# Designing a minibinder for TnpV, swap by swap

The target is the TnpV protein from Christensenella.

Target sequence: MIELNYLEEADGTMKPLLEVKETILPLTKYGLMRKKFLKEQMSAVYLSLQVTDSLYEHCREVETRAQDMKERVKKDLRALSKPPETEDFMEMVAYQNGIDHQAEEMVLKEIVYSKEIPTITMKKE

Starting binder sequence: MKFSPLDKFAEEFVEKLERKYERIKKNPGSSGWSLKDLEEYLEKYRKFLEKFDDDDPIVKRIKRALREILRIIRKKR

Co-folded model of the target and the binder:
């Protein structure tokens, strides 16, 4: 796969970087949201991660941790607010969407939009 | 003795940049970066951070780390 990428210069300008990427796993929703958050709200940290070639690894770690937390929170929420006893498909869908929305809000606040300094766990050396 | 997460991040930042410098030096042309590109990027980054509020502790610490790595790189040249 050939991908045209840009490297953001420290002064905010973009430098084109053409690179063949055959094994890169694309970021998903929470990873992309983390990247955007850092670029917009913590640009000094963003640039530090970018120049050290650590940005995608960080966003991957965050999205993995966010998804894992979301599943745990959904389980806890369902234990506190049991699903309706219904045969109505739309009522069950509304319940599950409500659970999903609540869990996502917690995950965004705690992990994806965290202003805590990034930790680099799982790094070799 | 207690390392703050910010101090740990800054120390790792310096270490990673030093390793990147050595990689480029050992294998010129193997990446999209030359040593000149890296040094120019770091200098632009340092200047960019001067536009931020000096009271931001994250910005302050990163500015100090940038000065440190630039000093290290120039000594190794």
């Amino acid at each position: 796969m050939i991908e045209l990428n840009y490297l953001e210069e420290a002064d905010g300008t973009m430098k084109p970087l053409l690179e063949v990427k055959e094994t890169i796993l694309p970021l998903t929703k929470y990873g992309l949201m983390r990247k955007k958050f850092l670029k917009e709200q913590m640009s000094a940290v963003y640039l530090s991660l970018q120049v050290t070639d650590s940005l995608y690894e960080h966003c991957r770690e965050v999205e993995t941790r966010a998804q894992d937390m979301k599943e745990r929170v959904k389980k806890d929420l369902r234990a506190l607010s049991k699903p309706p006893e219904t045969e109505d498909f739309m009522e069950m869908v509304a319940y599950q969407n409500g659970i999903d929305h609540q869990a996502e809000e917690m995950v965004l606040k705690e992990i994806v939009y965290s202003k805590e300094i990034p930790t680099i766990t799982m790094k070799k050396e | 003795m207690k390392f703050s997460p910010l101090d740990k991040f800054a120390e790792e930042f310096v270490e990673k940049l030093e390793r990147k410098y050595e990689r480029i030096k050992k294998n010129p042309g193997s990446s999209g970066w030359s040593l000149k590109d890296l040094e120019e990027y770091l200098e632009k980054y340092r200047k960019f951070l001067e536009k931020f509020d000096d009271d931001d502790p994250i910005v302050k610490r990163i500015k100090r780390a940038l000065r440190e790595i630039l000093r290290i790189i120039r000594k190794k040249r």

All structures and binding effects described here are predicted by computer, not measured.

## 1. Positions 7, 41, 51 and 72

This variant swaps D to E at position 7, Y to Q at 41, K to E at 51 and I to E at 72. Of the old residues, only Y41 in helix 2 steadily touches the target, lying against its L7, E9 and V51 and hydrogen-bonding to Q50 and the E8 backbone. How would these swaps change the interaction?

Prediction: They would weaken it greatly. No reliable bound structure emerges, so the loss cannot be traced to any one swap. The starting design remains the parent sequence, the one the next variant builds on.

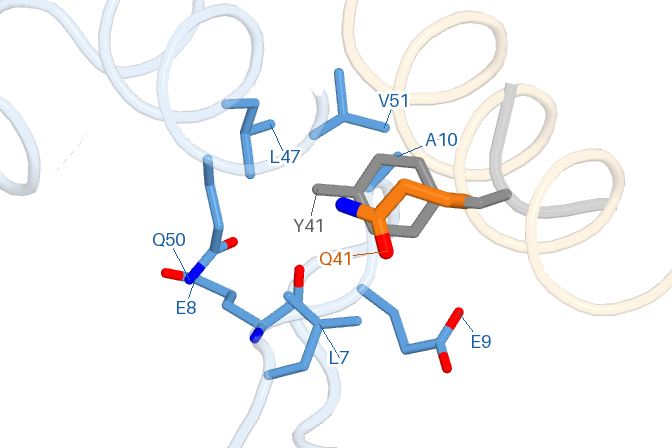
Y to Q at position 41, overlaid on the earlier pose, with the old side chain gray, the new one orange and target residues, including L7, E9, Q50 and V51, blue. Here and below, any dashes link polar atoms that lie close in one sampled model; the text goes by what most predictions agree on, which may be fewer bonds.

## 2. Position 58

In helix 3, binder I58 rests against target I117. Is I to L at position 58 a neutral change for binding?

Prediction: No, it's beneficial. Leucine keeps that contact and also reaches target V45, so its different branching probably suits this hydrophobic patch. The swap joins the parent sequence.

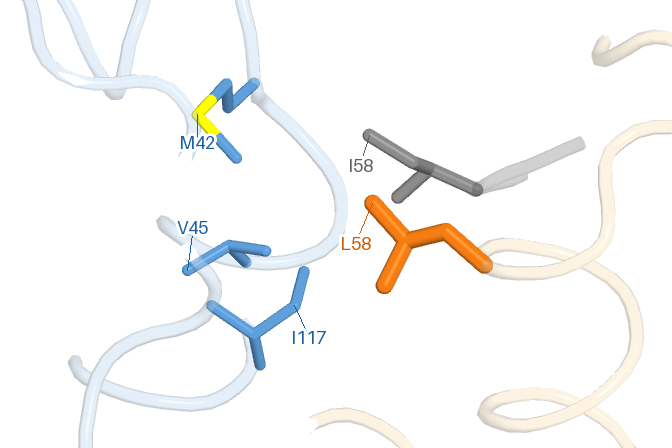
I to L at position 58, with target M42, V45 and I117.

## 3. Positions 12, 17, 23 and 49

The swaps are E to P at position 12, L to M at 17, R to Y at 23 and L to N at 49. Binder E12 touches target I120 and hydrogen-bonds to its backbone, L17 meets target V51 and T52, R23 grazes target D53, and L49 sits on target A44. Is binding preserved, improved or reduced?

Prediction: Sharply reduced, with no dependable pose. Proline may disrupt helix 1, and asparagine may spoil a hydrophobic contact, but neither effect is isolated here.

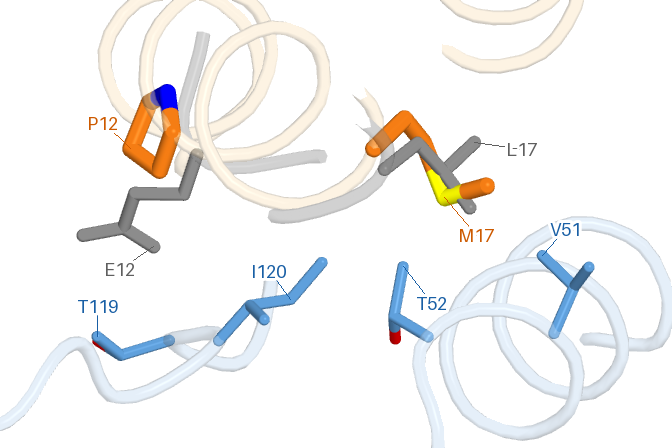
E to P at position 12 and L to M at 17, overlaid on the earlier pose near target V51, T52 and I120.

## 4. Position 17

Binder L17, in helix 1, leans on target V51 and T52. Does L to R at position 17 make this a weaker binder?

Prediction: Yes, a much weaker one. The binder can no longer be placed with confidence. A long, charged side chain probably fits poorly against the methyl groups of valine and threonine.

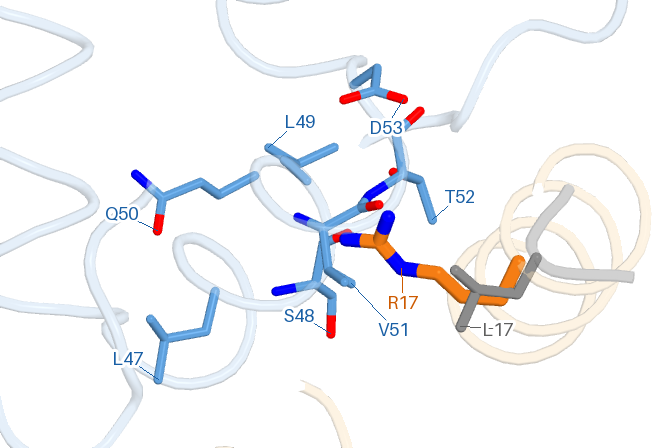
L to R at position 17, overlaid on the earlier pose beside target L47 through D53.

## 5. Position 12

Binder E12, in helix 1, contacts target I120 and hydrogen-bonds to its backbone. Could E to A at position 12 weaken the interaction?

Prediction: Unlikely; it should strengthen it. Alanine gives up the hydrogen bond but nestles against target I120 and M122. Binder R19 gains a hydrogen bond to the target's K123 backbone, while binder F13 loses target I120. A small, helix-friendly residue may let this target loop settle closer. The parent sequence now includes A12.

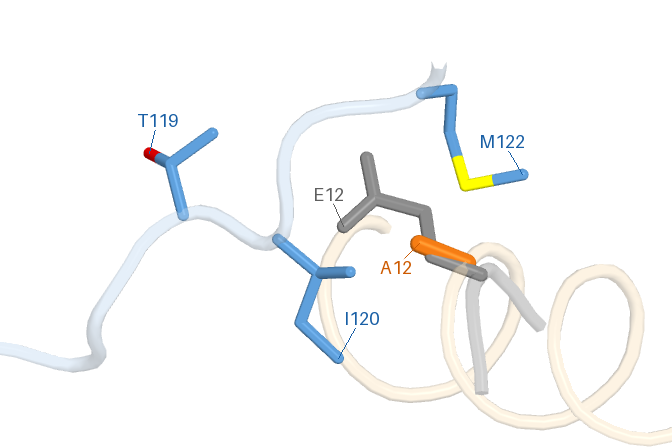
E to A at position 12, with target T119, I120 and M122.

## 6. Position 49

In helix 2, binder L49 touches target A44. Is L to F at position 49 a gain or a loss for binding?

Prediction: Seemingly a large loss. The ring reaches target A44, L47 and S48, and contacts rearrange elsewhere. Some are gained, but binder Y45 loses its hydrogen bond to the target's A44 backbone, and binder D37 its salt bridge to target K15. The added bulk may push the interface out of its better fit.

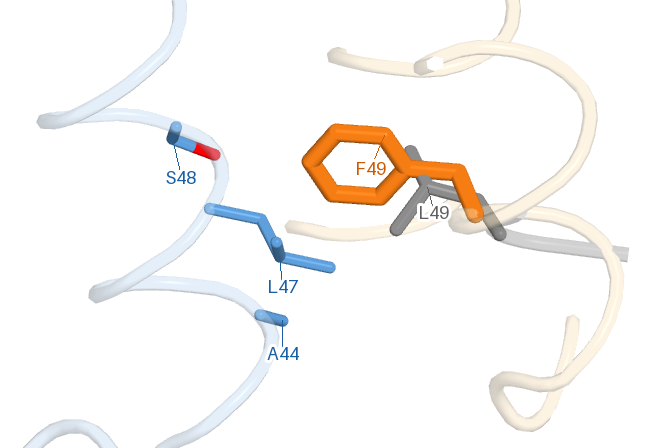
L to F at position 49, with the old binder overlaid on the new pose near target A44, L47 and S48.

## 7. Position 20

Binder K20, in helix 1, forms a salt bridge with target D53 and a hydrogen bond to the target's V51 backbone. How would K to I at position 20 change the interaction?

Prediction: It would weaken it severely, leaving no trustworthy pose. Isoleucine's side chain has neither a charge nor a hydrogen-bond donor, which likely explains the loss.

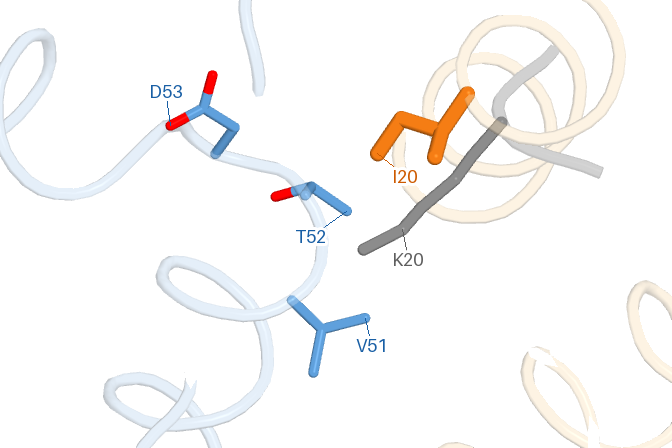
K to I at position 20, with target V51, T52 and D53.

## 8. Positions 6, 33, 41 and 52

This variant swaps L to E at position 6, W to M at 33, Y to R at 41 and F to A at 52. Binder L6 and F52 brush target I117 and S43, respectively, and W33, in a binder loop, touches target L7. Binder Y41 contacts target E9, A10 and V51 and hydrogen-bonds to Q50 and the L47 backbone. Is the combination neutral for binding?

Prediction: No, it's beneficial. Binder E6 and P5 now lie against target I117, R41 retains only target V51, and M33 and A52 make no lasting contact. The salt bridge to target K15 also disappears. The contacts don't readily explain the gain, and no single swap can claim it. All four enter the parent sequence.

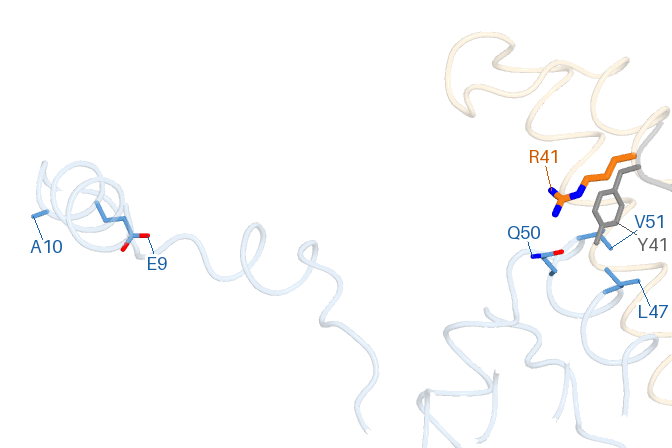
Y to R at position 41, with target E9, A10, L47, Q50 and V51.

## 9. Position 42

Binder L42, in helix 2, only skims target V51. Is binding preserved, improved or reduced following L to V at position 42?

Prediction: Reduced. Valine loses touch with the target. Binder R41 gains a salt bridge to target D53 and a hydrogen bond to the V51 backbone, but binder K20 loses its own bond to that backbone. The shorter, beta-branched residue may alter how helix 2 sits.

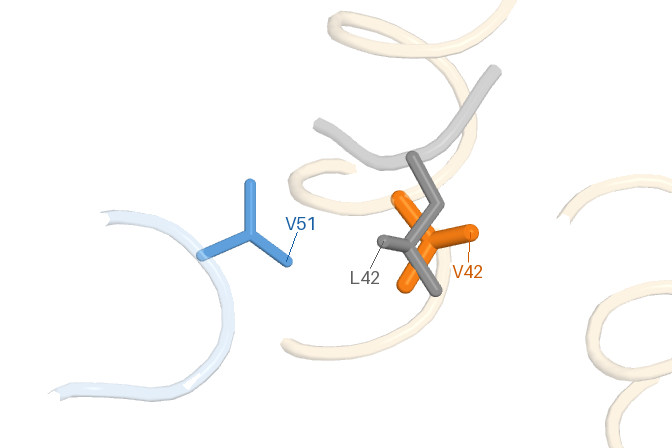
L to V at position 42, with target V51.

## 10. Position 41

Binder R41 lies against target V51. Does R to Q at position 41 make the binder weaker?

Prediction: Not weaker, just about equivalent. Glutamine makes the same contact, suggesting that positive charge is unnecessary here. This also hints that variant 1 suffered from its other swaps, although its background differs. The parent sequence keeps R41.

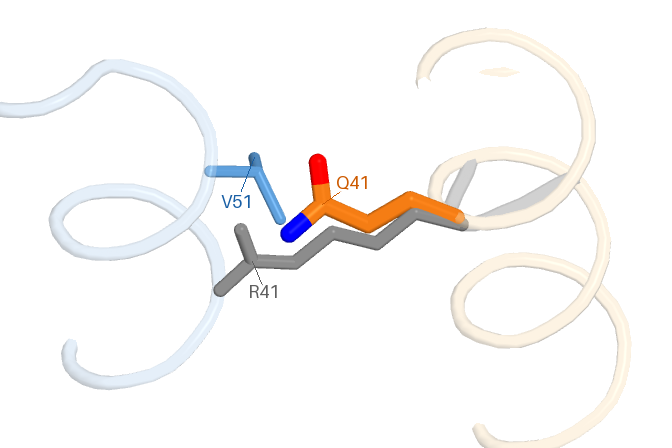
R to Q at position 41, with the old binder overlaid on the new pose near target V51.

## 11. Position 6

Early in helix 1, binder E6 rests on target I117. Could E to D at position 6 weaken the interaction?

Prediction: Yes, it likely weakens it a great deal. Aspartate keeps the charge but, one carbon shorter, scarcely reaches target I117. Less nonpolar surface and a poorer tendency to form helices may both contribute.

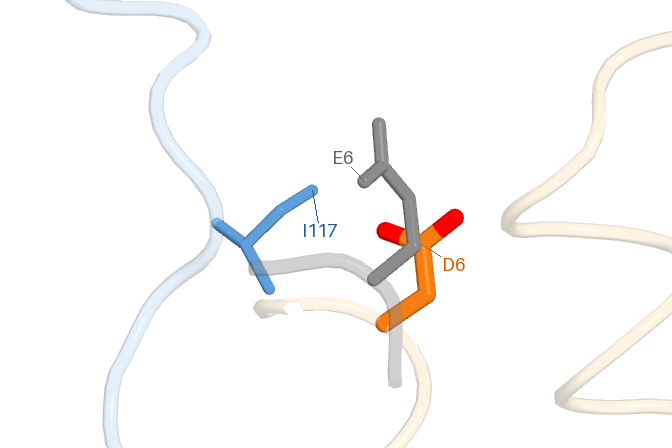
E to D at position 6, with target I117.

## 12. Position 23

Binder R23, in helix 1, has no persistent target contact. Is R to K at position 23 a gain or a loss?

Prediction: Seemingly neither; a wash. Lysine also stays clear of the target and keeps the charge, so presumably little changes. R23 stays.

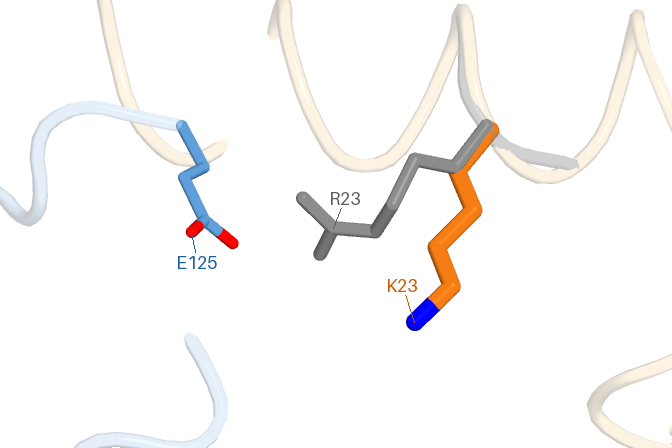
R to K at position 23, with target E125.

## 13. Position 20

Binder K20 still pairs with target D53 and hydrogen-bonds to the V51 backbone. How would K to D at position 20 change the interaction?

Prediction: It would weaken it greatly. Aspartate makes no stable contact, and the binder shifts, with its F13 and K16 leaving target T52. Repulsion from target D53 is plausible, but isoleucine also fares badly here, so losing lysine's bonds may be enough.

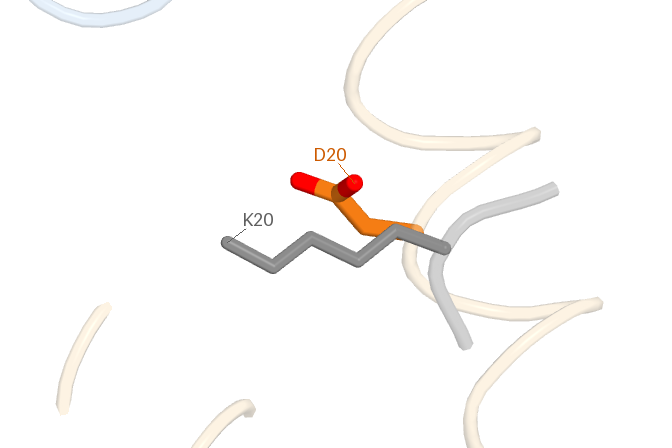
K to D at position 20, with the old binder overlaid on the new pose.

## 14. Position 58

Binder L58 now contacts just I117 on the target. Is L to R at position 58 neutral as far as binding goes?

Prediction: No, it's highly detrimental, and no convincing complex results. This spot accepts isoleucine and leucine, so it probably needs a hydrophobic side chain and cannot accommodate arginine's length and charge.

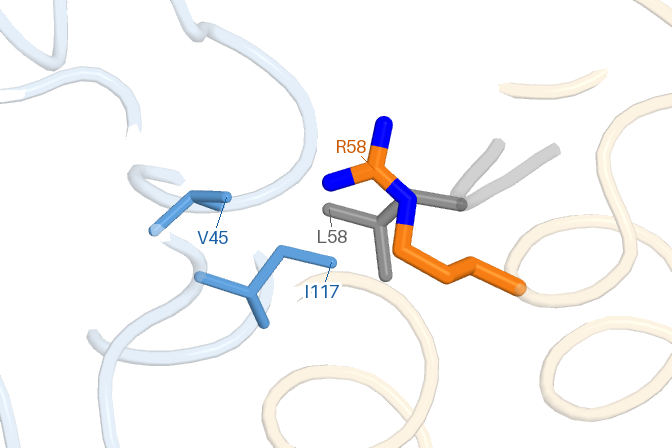
L to R at position 58, overlaid on the earlier pose near target V45 and I117.

## 15. Position 12

Binder A12 tucks against target I120 and M122. Is binding preserved, improved or reduced after A to P at position 12?

Prediction: Greatly reduced. Proline touches the same residues, so the contacts don't explain it. The likelier cause is strain in helix 1, since proline lacks the backbone NH that helical hydrogen bonding requires.

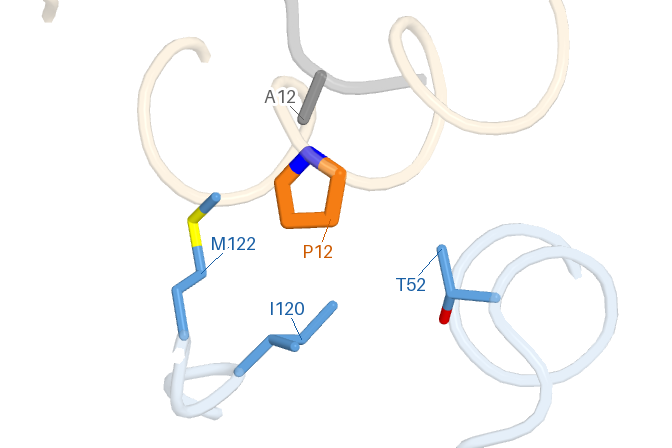
A to P at position 12, with the old binder overlaid on the new pose near target T52, I120 and M122.

## 16. Position 6

Binder E6 sits against target I117. Does E to L at position 6, which restores the starting residue, make a weaker binder?

Prediction: Not weaker, roughly equivalent. Leucine only grazes target I117 and binder P5 lets go of it, while binder F9 and L58 regain target L49 and V45, respectively. These changes may offset each other. Glutamate and leucine both favor helices more than aspartate does, which may matter more than charge. E6 stays.

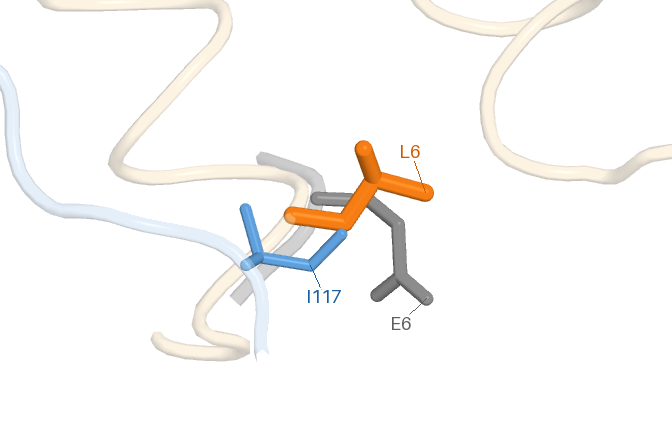
E to L at position 6, with target I117.

## 17. Positions 9, 13, 41 and 42

The swaps are F to Y at position 9, F to V at 13, R to S at 41 and L to M at 42. Binder F9 contacts target S48, I117, P118 and I120, and binder F13 covers target S48, V51 and T52. Binder R41 and, faintly, L42 touch target V51. Could these swaps weaken the interaction?

Prediction: Yes, they likely weaken it sharply. Y9 keeps its predecessor's contacts and adds a hydrogen bond to target S48, but V13 reaches only that serine, and S41 and M42 lose contact. Binder Y45 also loses a hydrogen bond to target S48. Uncovering target V51 and T52 is a plausible cause, though the swaps' effects cannot be separated.

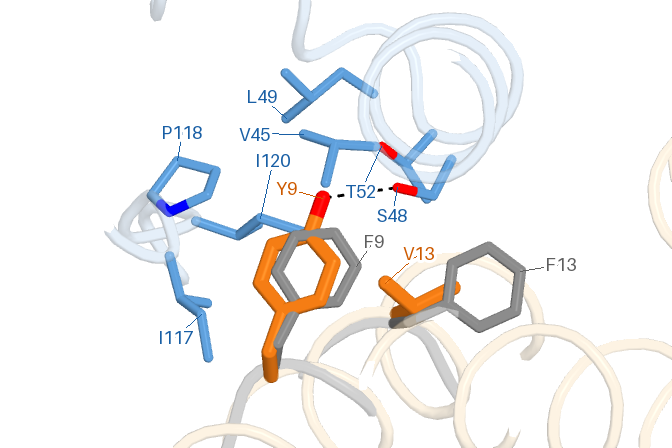
F to Y at position 9 and F to V at 13, with target residues including S48, T52, I117 and I120.

## What this target wants from a binder

The best design is variant 8, predicted to bind far better than the start. It carries I to L at position 58, E to A at 12, L to E at 6, W to M at 33, Y to R at 41 and F to A at 52.

Final binder sequence: MKFSPEDKFAEAFVEKLERKYERIKKNPGSSGMSLKDLEERLEKYRKFLEKADDDDPLVKRIKRALREILRIIRKKR

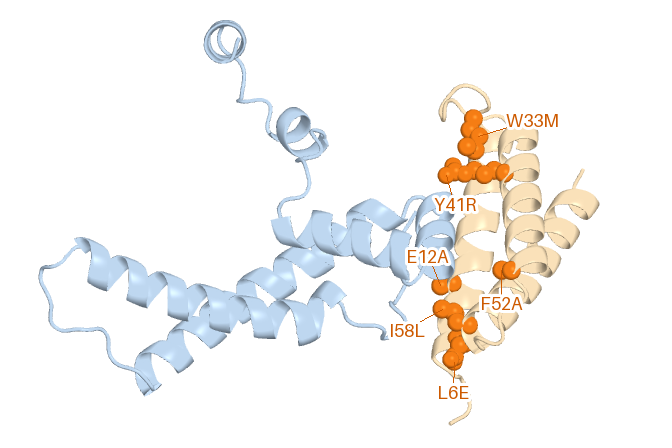
The final complex, with the target pale blue, the binder pale orange and side chains that differ from the start as orange spheres.

Binder helix 1 carries most of the confidently modelled interface. The predictions favor large hydrophobic residues along it: F9 between target S48 and the loop around I117, and F13 and L17 over the stretch from target S48 to T52, although neither phenylalanine is tested alone. They also favor a small alanine at position 12, facing target I120 and M122, and lysine at 20, bonding to target D53 and the V51 backbone. Position 6 accepts glutamate or leucine.

On the other helices, binder Y45 hydrogen-bonds to target S48 and the A44 backbone, though it is never swapped. Leucine is the preferred residue tried at 58, against target I117, and is worth keeping at 42 and 49 despite little direct contact. Position 41 takes arginine or glutamine beside target V51.

The predictions argue against proline within helix 1, arginine at the hydrophobic positions 17 and 58, aspartate at 6, valine at 42, an aromatic ring at 49, and giving up the lysine at 20.